Engineer: The target is a DUF3293 domain-containing protein from an Opitutae bacterium, possibly just one domain of it, and the binder is a nanobody.

Target sequence: MNPAYSETQFIRSFDTTAIPKHAFILTAYNPMDQKLPEKENQKRNKILEDLIKQAGALCLPIIGASKDLIHQEPSFLTDLNKAQAIELAEKFNQRAIFEIKEDSLAIICTDEKNSAIVLGSFQDRWITT

Starting nanobody: QVQLAESGGGLVQAGGSLRLSCAASGRTSSIVAQGWFRQAPGKERDFVAGIWLSGGKTYYADSVKGRFTITRDNYKNTLYLQMDSLKPEDTAVYYCKGVLYDREEYTTTDVWGQGTLVTVSS

This is the structural model for those sequences.
Amino acid sequence: MNPAYSETQFIRSFDTTAIPKHAFILTAYNPMDQKLPEKENQKRNKILEDLIKQAGALCLPIIGASKDLIHQEPSFLTDLNKAQAIELAEKFNQRAIFEIKEDSLAIICTDEKNSAIVLGSFQDRWITT
Amino acid sequence: QVQLAESGGGLVQAGGSLRLSCAASGRTSSIVAQGWFRQAPGKERDFVAGIWLSGGKTYYADSVKGRFTITRDNYKNTLYLQMDSLKPEDTAVYYCKGVLYDREEYTTTDVWGQGTLVTVSS
């Protein structure tokens, strides 16, 4: 597991306390954890955003960031179901997504097992702007 | 947009102390995090310490824990690094970094200062 996933902090880009009790955070940035040019990543994320909205799901912008400030990835918080979220992550060659259940945050790997790694409290990783 | 200016570097004996400053100017309300990085000759730029402006959470590289302290004065828009118990291995150019958040584009960008040299003599 790339350590950056386990240490991720989230920069809030929306002003609401009412997120779904069961939600996912996913991105189209940097497939297979390989850095792409910013314009290419933005194009990939626009496509992902459109697909989430076409599914009729919540699509809130959020930024995943590492504690060491090296990596920041624009992402989306959504109420897609787990199978839908994994399918989109696989479409964009993402190795993992985040799952929020109540306040419990976990990494869900997009491998064959869909292994989960519990990270603890999501609220402890919120960063207000 | 946002400019960062480091100061406070210099020559110091091993065991001594220095305090680095990083003044931010421009559209500083866009800053969501700042940090210190360092680069020794022939090496990559390494993370030293970081602070998230909301909540004030701090993080440190293992090599500096207990010796360095990162703080920020939000009224002055100035980031500090207090460096105590300095070792020759701390010799490097120290850079201030800012992470800027663009609410209109939902993106982040990095901004760096020019660097300030710290030399720790044995």

Numbering runs sequentially along each chain, with no antibody scheme. Where is the site?

Analyst: It spans several target strands and nearby loops. The nanobody's CDR1 and framework meet the target's Asp68 to Ile70 loop, CDR2 reaches the C-terminal tail, and CDR3 lies across the strands. All structures and binding effects here are computed, not measured.

Engineer: Trial 1 puts phenylalanine in place of Tyr101, arginine in place of Tyr106 and asparagine in place of Thr108, all in CDR3. What happens?

Analyst: Predicted binding is greatly reduced. The original residues cover a patch including the target's Ser13, Pro61 and Ile63. Arginine and asparagine may suit its nonpolar parts poorly, but there is no reliable pose to show this.

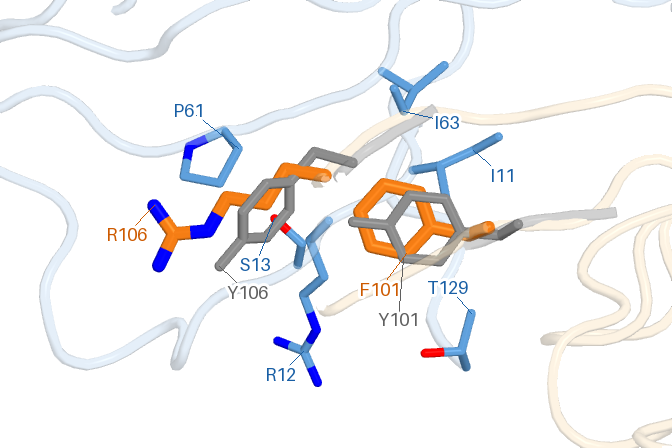
Phenylalanine in place of Tyr101 and arginine in place of Tyr106 near target Ser13, Pro61 and Ile63, with old side chains gray, new ones orange and target residues blue. Each close-up shows one of several predicted models, with close polar atoms joined by dashes; the description keeps to bonds found in a majority of the models.

Engineer: Trial 2 has arginine in place of Ser54, in CDR2, and serine in place of Tyr106.

Analyst: Predicted binding is weaker. Arg54 trades serine's hydrogen bonds with target Thr128 for one to the backbone of Thr129. Ser106 still touches target Pro61 but loses Ser13. Either change could be responsible.

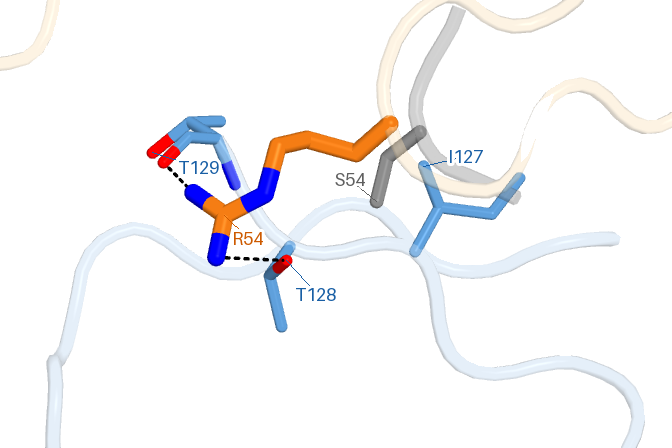
Arginine in place of Ser54 beside target Ile127, Thr128 and Thr129.

Engineer: Trial 3 uses glutamate in place of Gly35, in CDR1, with methionine in place of Val99 and serine in place of Thr107, in CDR3.

Analyst: Predicted binding is much weaker, and the nanobody cannot be placed with confidence. Gly35 grazes target Leu69, Val99 rests against target Gln72, and Thr107 makes only glancing contacts. A charge beside leucine may be costly, though nothing isolates it.

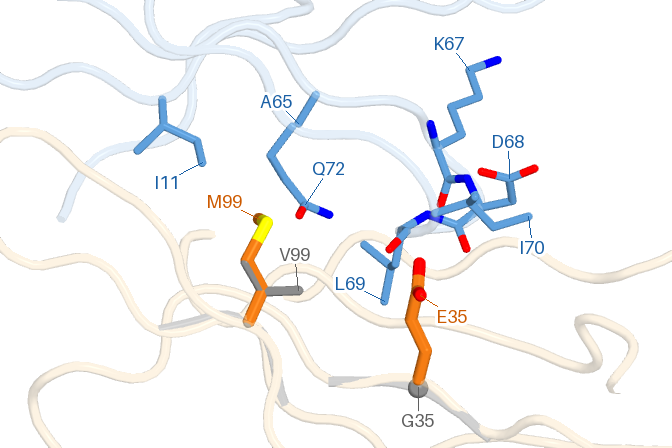
Methionine in place of Val99 and glutamate in place of Gly35, laid onto the earlier design's pose near target Leu69 and Gln72.

Engineer: What about trial 4, with tyrosine in place of Ala33, arginine in place of Tyr59 and asparagine in place of Tyr106?

Analyst: It sharply reduces predicted binding and leaves no dependable pose. In CDR1, Ala33 sits against target Leu69, where tyrosine might not fit. In CDR2, Tyr59 hydrogen-bonds to target Gln9 and touches Lys67, which could repel arginine. Asparagine also removes the ring that meets target Pro61.

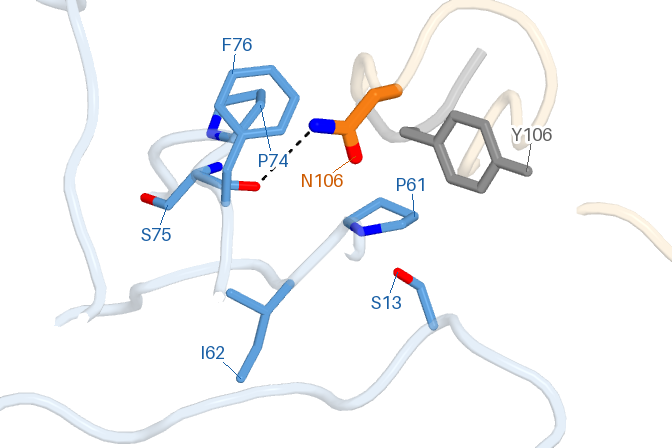
Asparagine in place of Tyr106 near target Ser13, Pro61 and Phe76.

Engineer: Trial 5 stays within CDR2: arginine in place of Ser54, phenylalanine in place of Lys57 and tryptophan in place of Tyr59.

Analyst: Predicted binding is far weaker. The original residues hydrogen-bond to the target's Thr128, Asp124 backbone and Gln9, respectively. Bulkier replacements plausibly disrupt that polar arrangement, but their contacts are uncertain.

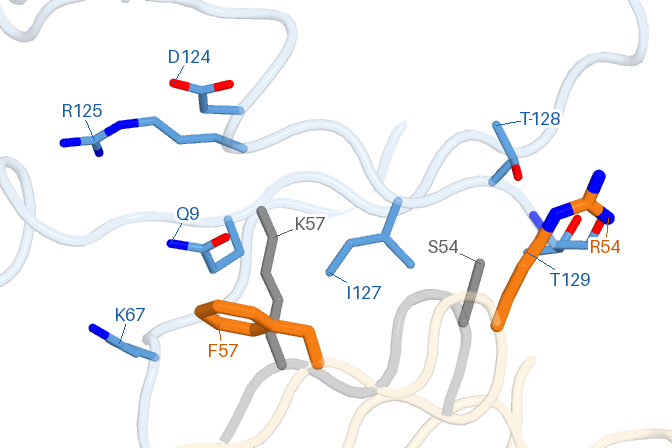
Arginine in place of Ser54 and phenylalanine in place of Lys57 near target Asp124 and Thr128.

Engineer: Trial 6 pairs valine in place of Gly35 with phenylalanine in place of Tyr106.

Analyst: Again predicted binding is greatly reduced, with no trustworthy pose. Valine may crowd target Leu69, while phenylalanine only removes a hydroxyl from the ring beside target Ser13 and Pro61. This trial cannot separate the two. The starting design remains the parent sequence.

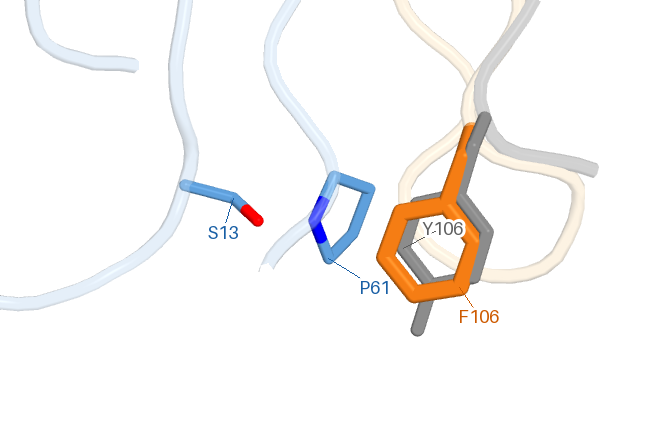
Phenylalanine in place of Tyr106 beside target Ser13 and Pro61.

Engineer: Trial 7 combines tyrosine in place of Trp52, in CDR2, with glutamate in place of Ser54 and phenylalanine in place of Tyr106.

Analyst: Predicted binding is improved, and all three mutations enter the parent sequence. Tyr52 keeps tryptophan's contacts with target Gln9, Ile11, Ala65, Leu69 and Ile127, and adds a hydrogen bond to the Ser66 backbone. Glu54 gives up serine's hydrogen bonds but lies against target Thr128 and Thr129. Phe106 leaves target Ser13 and settles among Pro61, Pro74, Ser75 and Phe76, a largely nonpolar patch that should suit a plain ring.

Nearby, the binder's Glu105 backbone and Thr107 gain hydrogen bonds to target Gln42 and Glu38, respectively. No single mutation can take the credit, but valine now looks the likelier problem in trial 6.

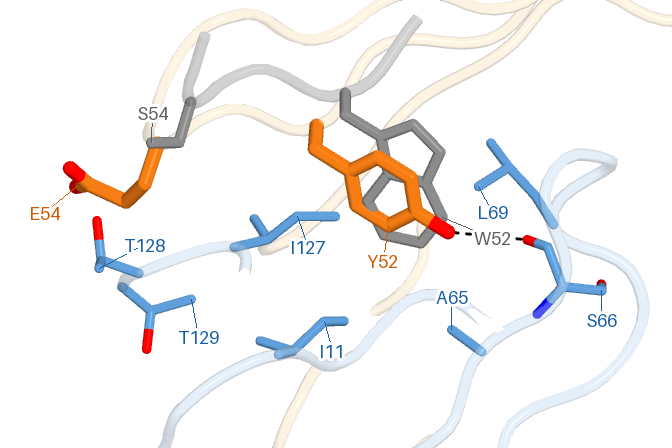
Tyrosine in place of Trp52 and glutamate in place of Ser54 near target Ser66, Leu69 and Thr128.

Engineer: Trial 8 puts valine in place of Tyr52 and leucine in place of Thr107.

Analyst: The pair makes predicted binding much weaker, and no reliable pose emerges. Valine is probably too short to span target Ile11, Leu69 and Ile127 as the ring does, and leucine's side chain cannot reproduce threonine's hydrogen bond to target Glu38.

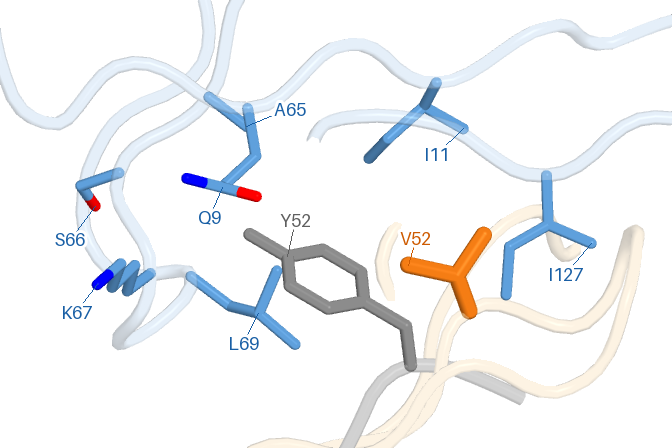
Valine in place of Tyr52 among target Ile11, Leu69 and Ile127.

Engineer: Trial 9 has tryptophan in place of Tyr52, serine in place of Glu54 and proline in place of Phe106.

Analyst: Predicted binding is reduced. Trp52 lacks the hydrogen bond to target Ser66, Ser54 only brushes the tail, and Pro106 keeps just Pro61 of the target's nonpolar patch. The binder's Arg103 also loses its salt bridge to target Asp15. New contacts from its Val99 and Tyr101 apparently do not compensate.

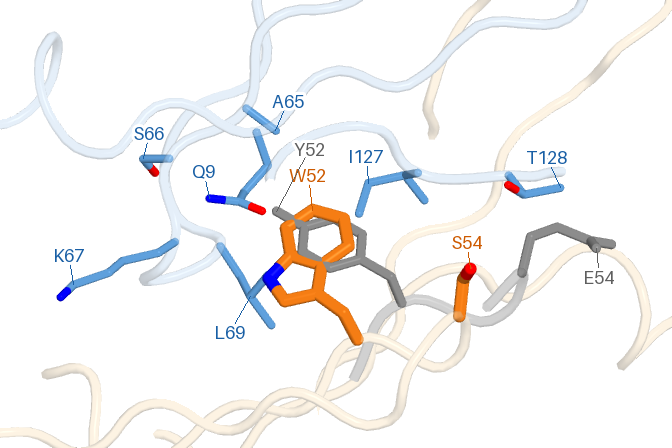
Tryptophan in place of Tyr52 and serine in place of Glu54 near target Ser66, Ile127 and Thr128.

Engineer: And trial 10, with only serine in place of Glu54 and proline in place of Phe106?

Analyst: Predicted binding is weaker than the parent sequence's here too. Ser54 recovers its hydrogen bonds to target Thr128, but Pro106 again misses target Pro74, Ser75 and Phe76. The lost ring is a plausible common cause, although serine is present in both trials.

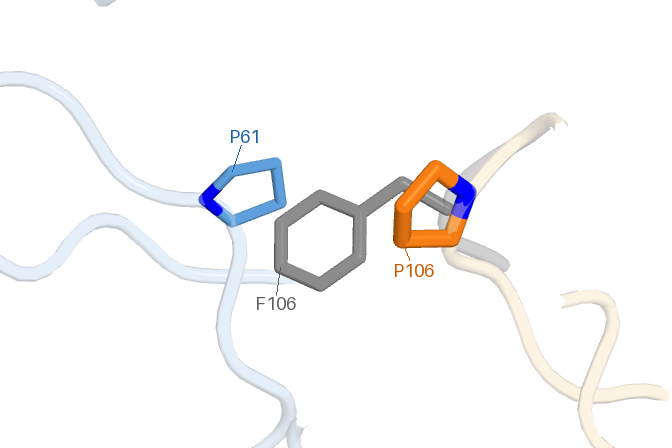
Proline in place of Phe106 beside target Pro61, with the old binder laid onto the new pose.

Engineer: Trial 11 changes CDR3, with lysine in place of Arg103 and lysine in place of Thr108.

Analyst: Predicted binding drops steeply, and the new contacts cannot be assigned. Arg103 pairs with target Asp15 and hydrogen-bonds to the Ser13 backbone, a geometry lysine may not match despite its charge. Thr108 touches target Gln72, where a long charged chain may fit poorly.

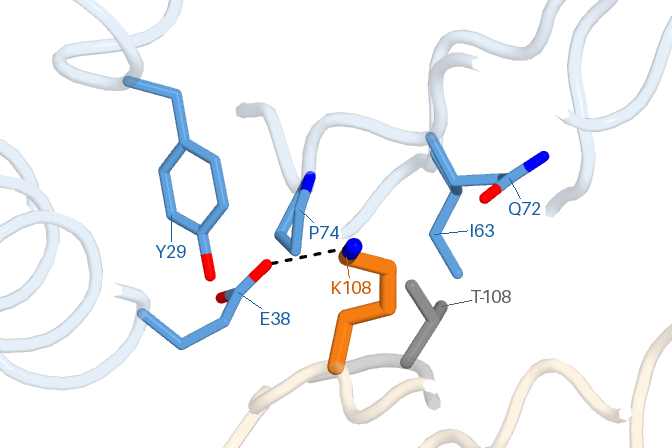
Lysine in place of Thr108 near target Ile63, Gln72 and Pro74.

Engineer: Trial 12 uses phenylalanine in place of Tyr52 and glutamate in place of Tyr59.

Analyst: Predicted binding is stronger, so both mutations join the parent sequence. Phe52 keeps target Gln9, Ile11, Leu69 and Ile127 but loses Ala65 and the Ser66 hydrogen bond, which therefore seems dispensable. Glu59 lets go of target Gln9 and stays against Lys67. These contacts do not explain the gain. Attraction to that lysine might help, though no salt bridge is modelled.

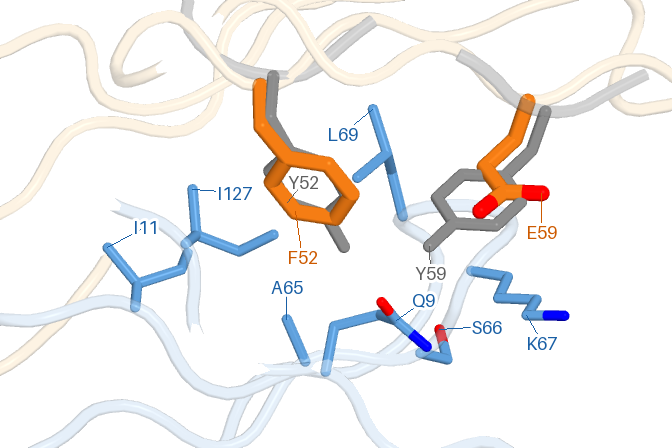
Phenylalanine in place of Tyr52 and glutamate in place of Tyr59 near target Gln9, Lys67 and Leu69.

Engineer: Trial 13 has threonine in place of Gly35 and, in CDR2, leucine in place of Ile51 and serine in place of Gly55.

Analyst: Predicted binding is greatly reduced. The old residues make little or no contact, whereas Thr35 presses against target Leu69, Leu51 skims it, and Ser55 meets target Ile127. The binder's Lys57 loses its own contact with that isoleucine. The added contacts leave the drop unexplained, but the glycines may provide needed room or backbone flexibility.

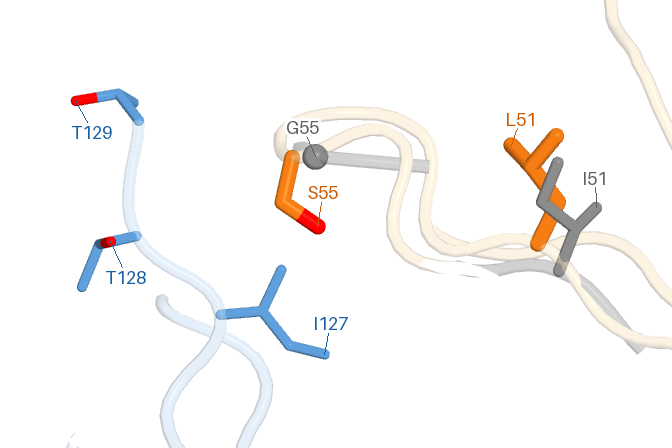
Serine in place of Gly55 and leucine in place of Ile51, with target Ile127, Thr128 and Thr129.

Engineer: Trial 14 puts valine in place of Phe52, isoleucine in place of Phe106 and lysine in place of Thr108.

Analyst: The result is far weaker predicted binding, with no credible pose. One ring is lost beside target Ile11 and Leu69, and another beside Pro61 and Phe76. Branched side chains may cover these surfaces poorly, but lysine could also disturb threonine's place against target Ile63 and Gln72.

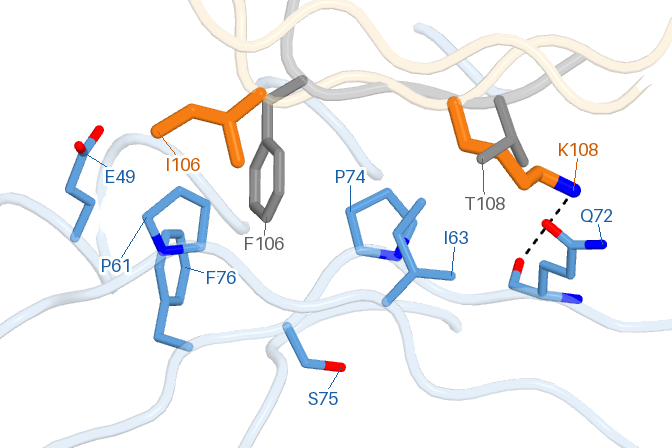
Isoleucine in place of Phe106 and lysine in place of Thr108 near target Pro61, Gln72 and Phe76.

Engineer: Trial 15 pairs arginine in place of Gly55 with threonine in place of Tyr101.

Analyst: Predicted binding is much reduced. Arg55, like glycine, only grazes the target's C-terminal region. Thr101 keeps target Ile63 but loses tyrosine's contact and hydrogen bond with Ser13. The binder's Lys57 and Glu105 also lose their links to target Ile127 and Gln42, suggesting that both loops are disturbed.

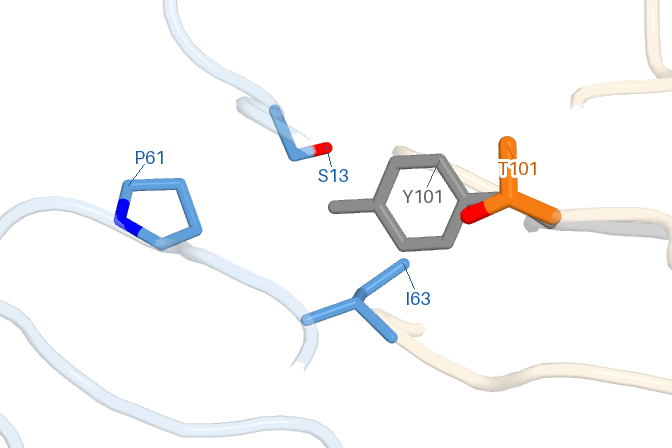
Threonine in place of Tyr101 near target Ser13, Pro61 and Ile63.

Engineer: Which design comes out best overall?

Analyst: The one from trial 12, whose predicted binding is much stronger than the starting design's, with a confidently modelled interface. It carries phenylalanine in place of Trp52, glutamate in place of Ser54, glutamate in place of Tyr59 and phenylalanine in place of Tyr106.

Final sequence: QVQLAESGGGLVQAGGSLRLSCAASGRTSSIVAQGWFRQAPGKERDFVAGIFLEGGKTEYADSVKGRFTITRDNYKNTLYLQMDSLKPEDTAVYYCKGVLYDREEFTTTDVWGQGTLVTVSS

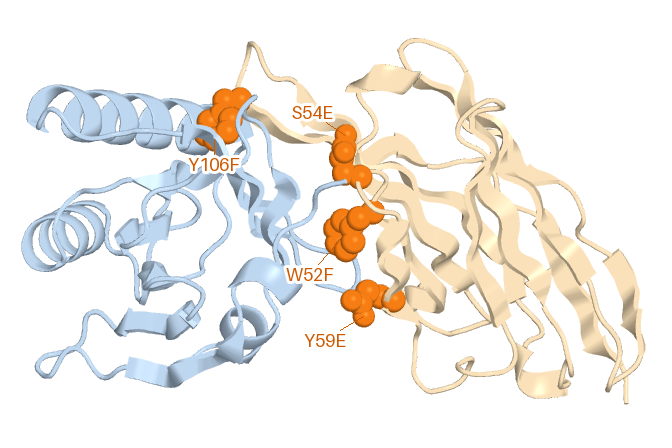
The whole final complex, with the target pale blue, the binder pale orange and side chains that differ from the start as orange spheres.

Engineer: So what does this target want from a binder?

Analyst: The predictions favor aromatic rings on two largely nonpolar patches: binder Phe52 against target Ile11, Leu69 and Ile127, and binder Phe106 against target Pro61, Pro74 and Phe76. Glutamates fit at binder positions 54, by the tail, and 59, by target Lys67, though their separate contributions are unknown.

They also favor keeping the binder's polar links: Tyr101 to target Ser13, Thr107 to target Glu38, and Lys57 and Lys97 to the target's backbone. Small residues appear best at binder positions 33, 35 and 55, especially Gly35 beside target Leu69. The changes to avoid are added bulk at those positions, valine at 52, nonaromatic residues at 106 and lysine or asparagine at 108. Each warning is an inference, since every one of those mutations comes with others.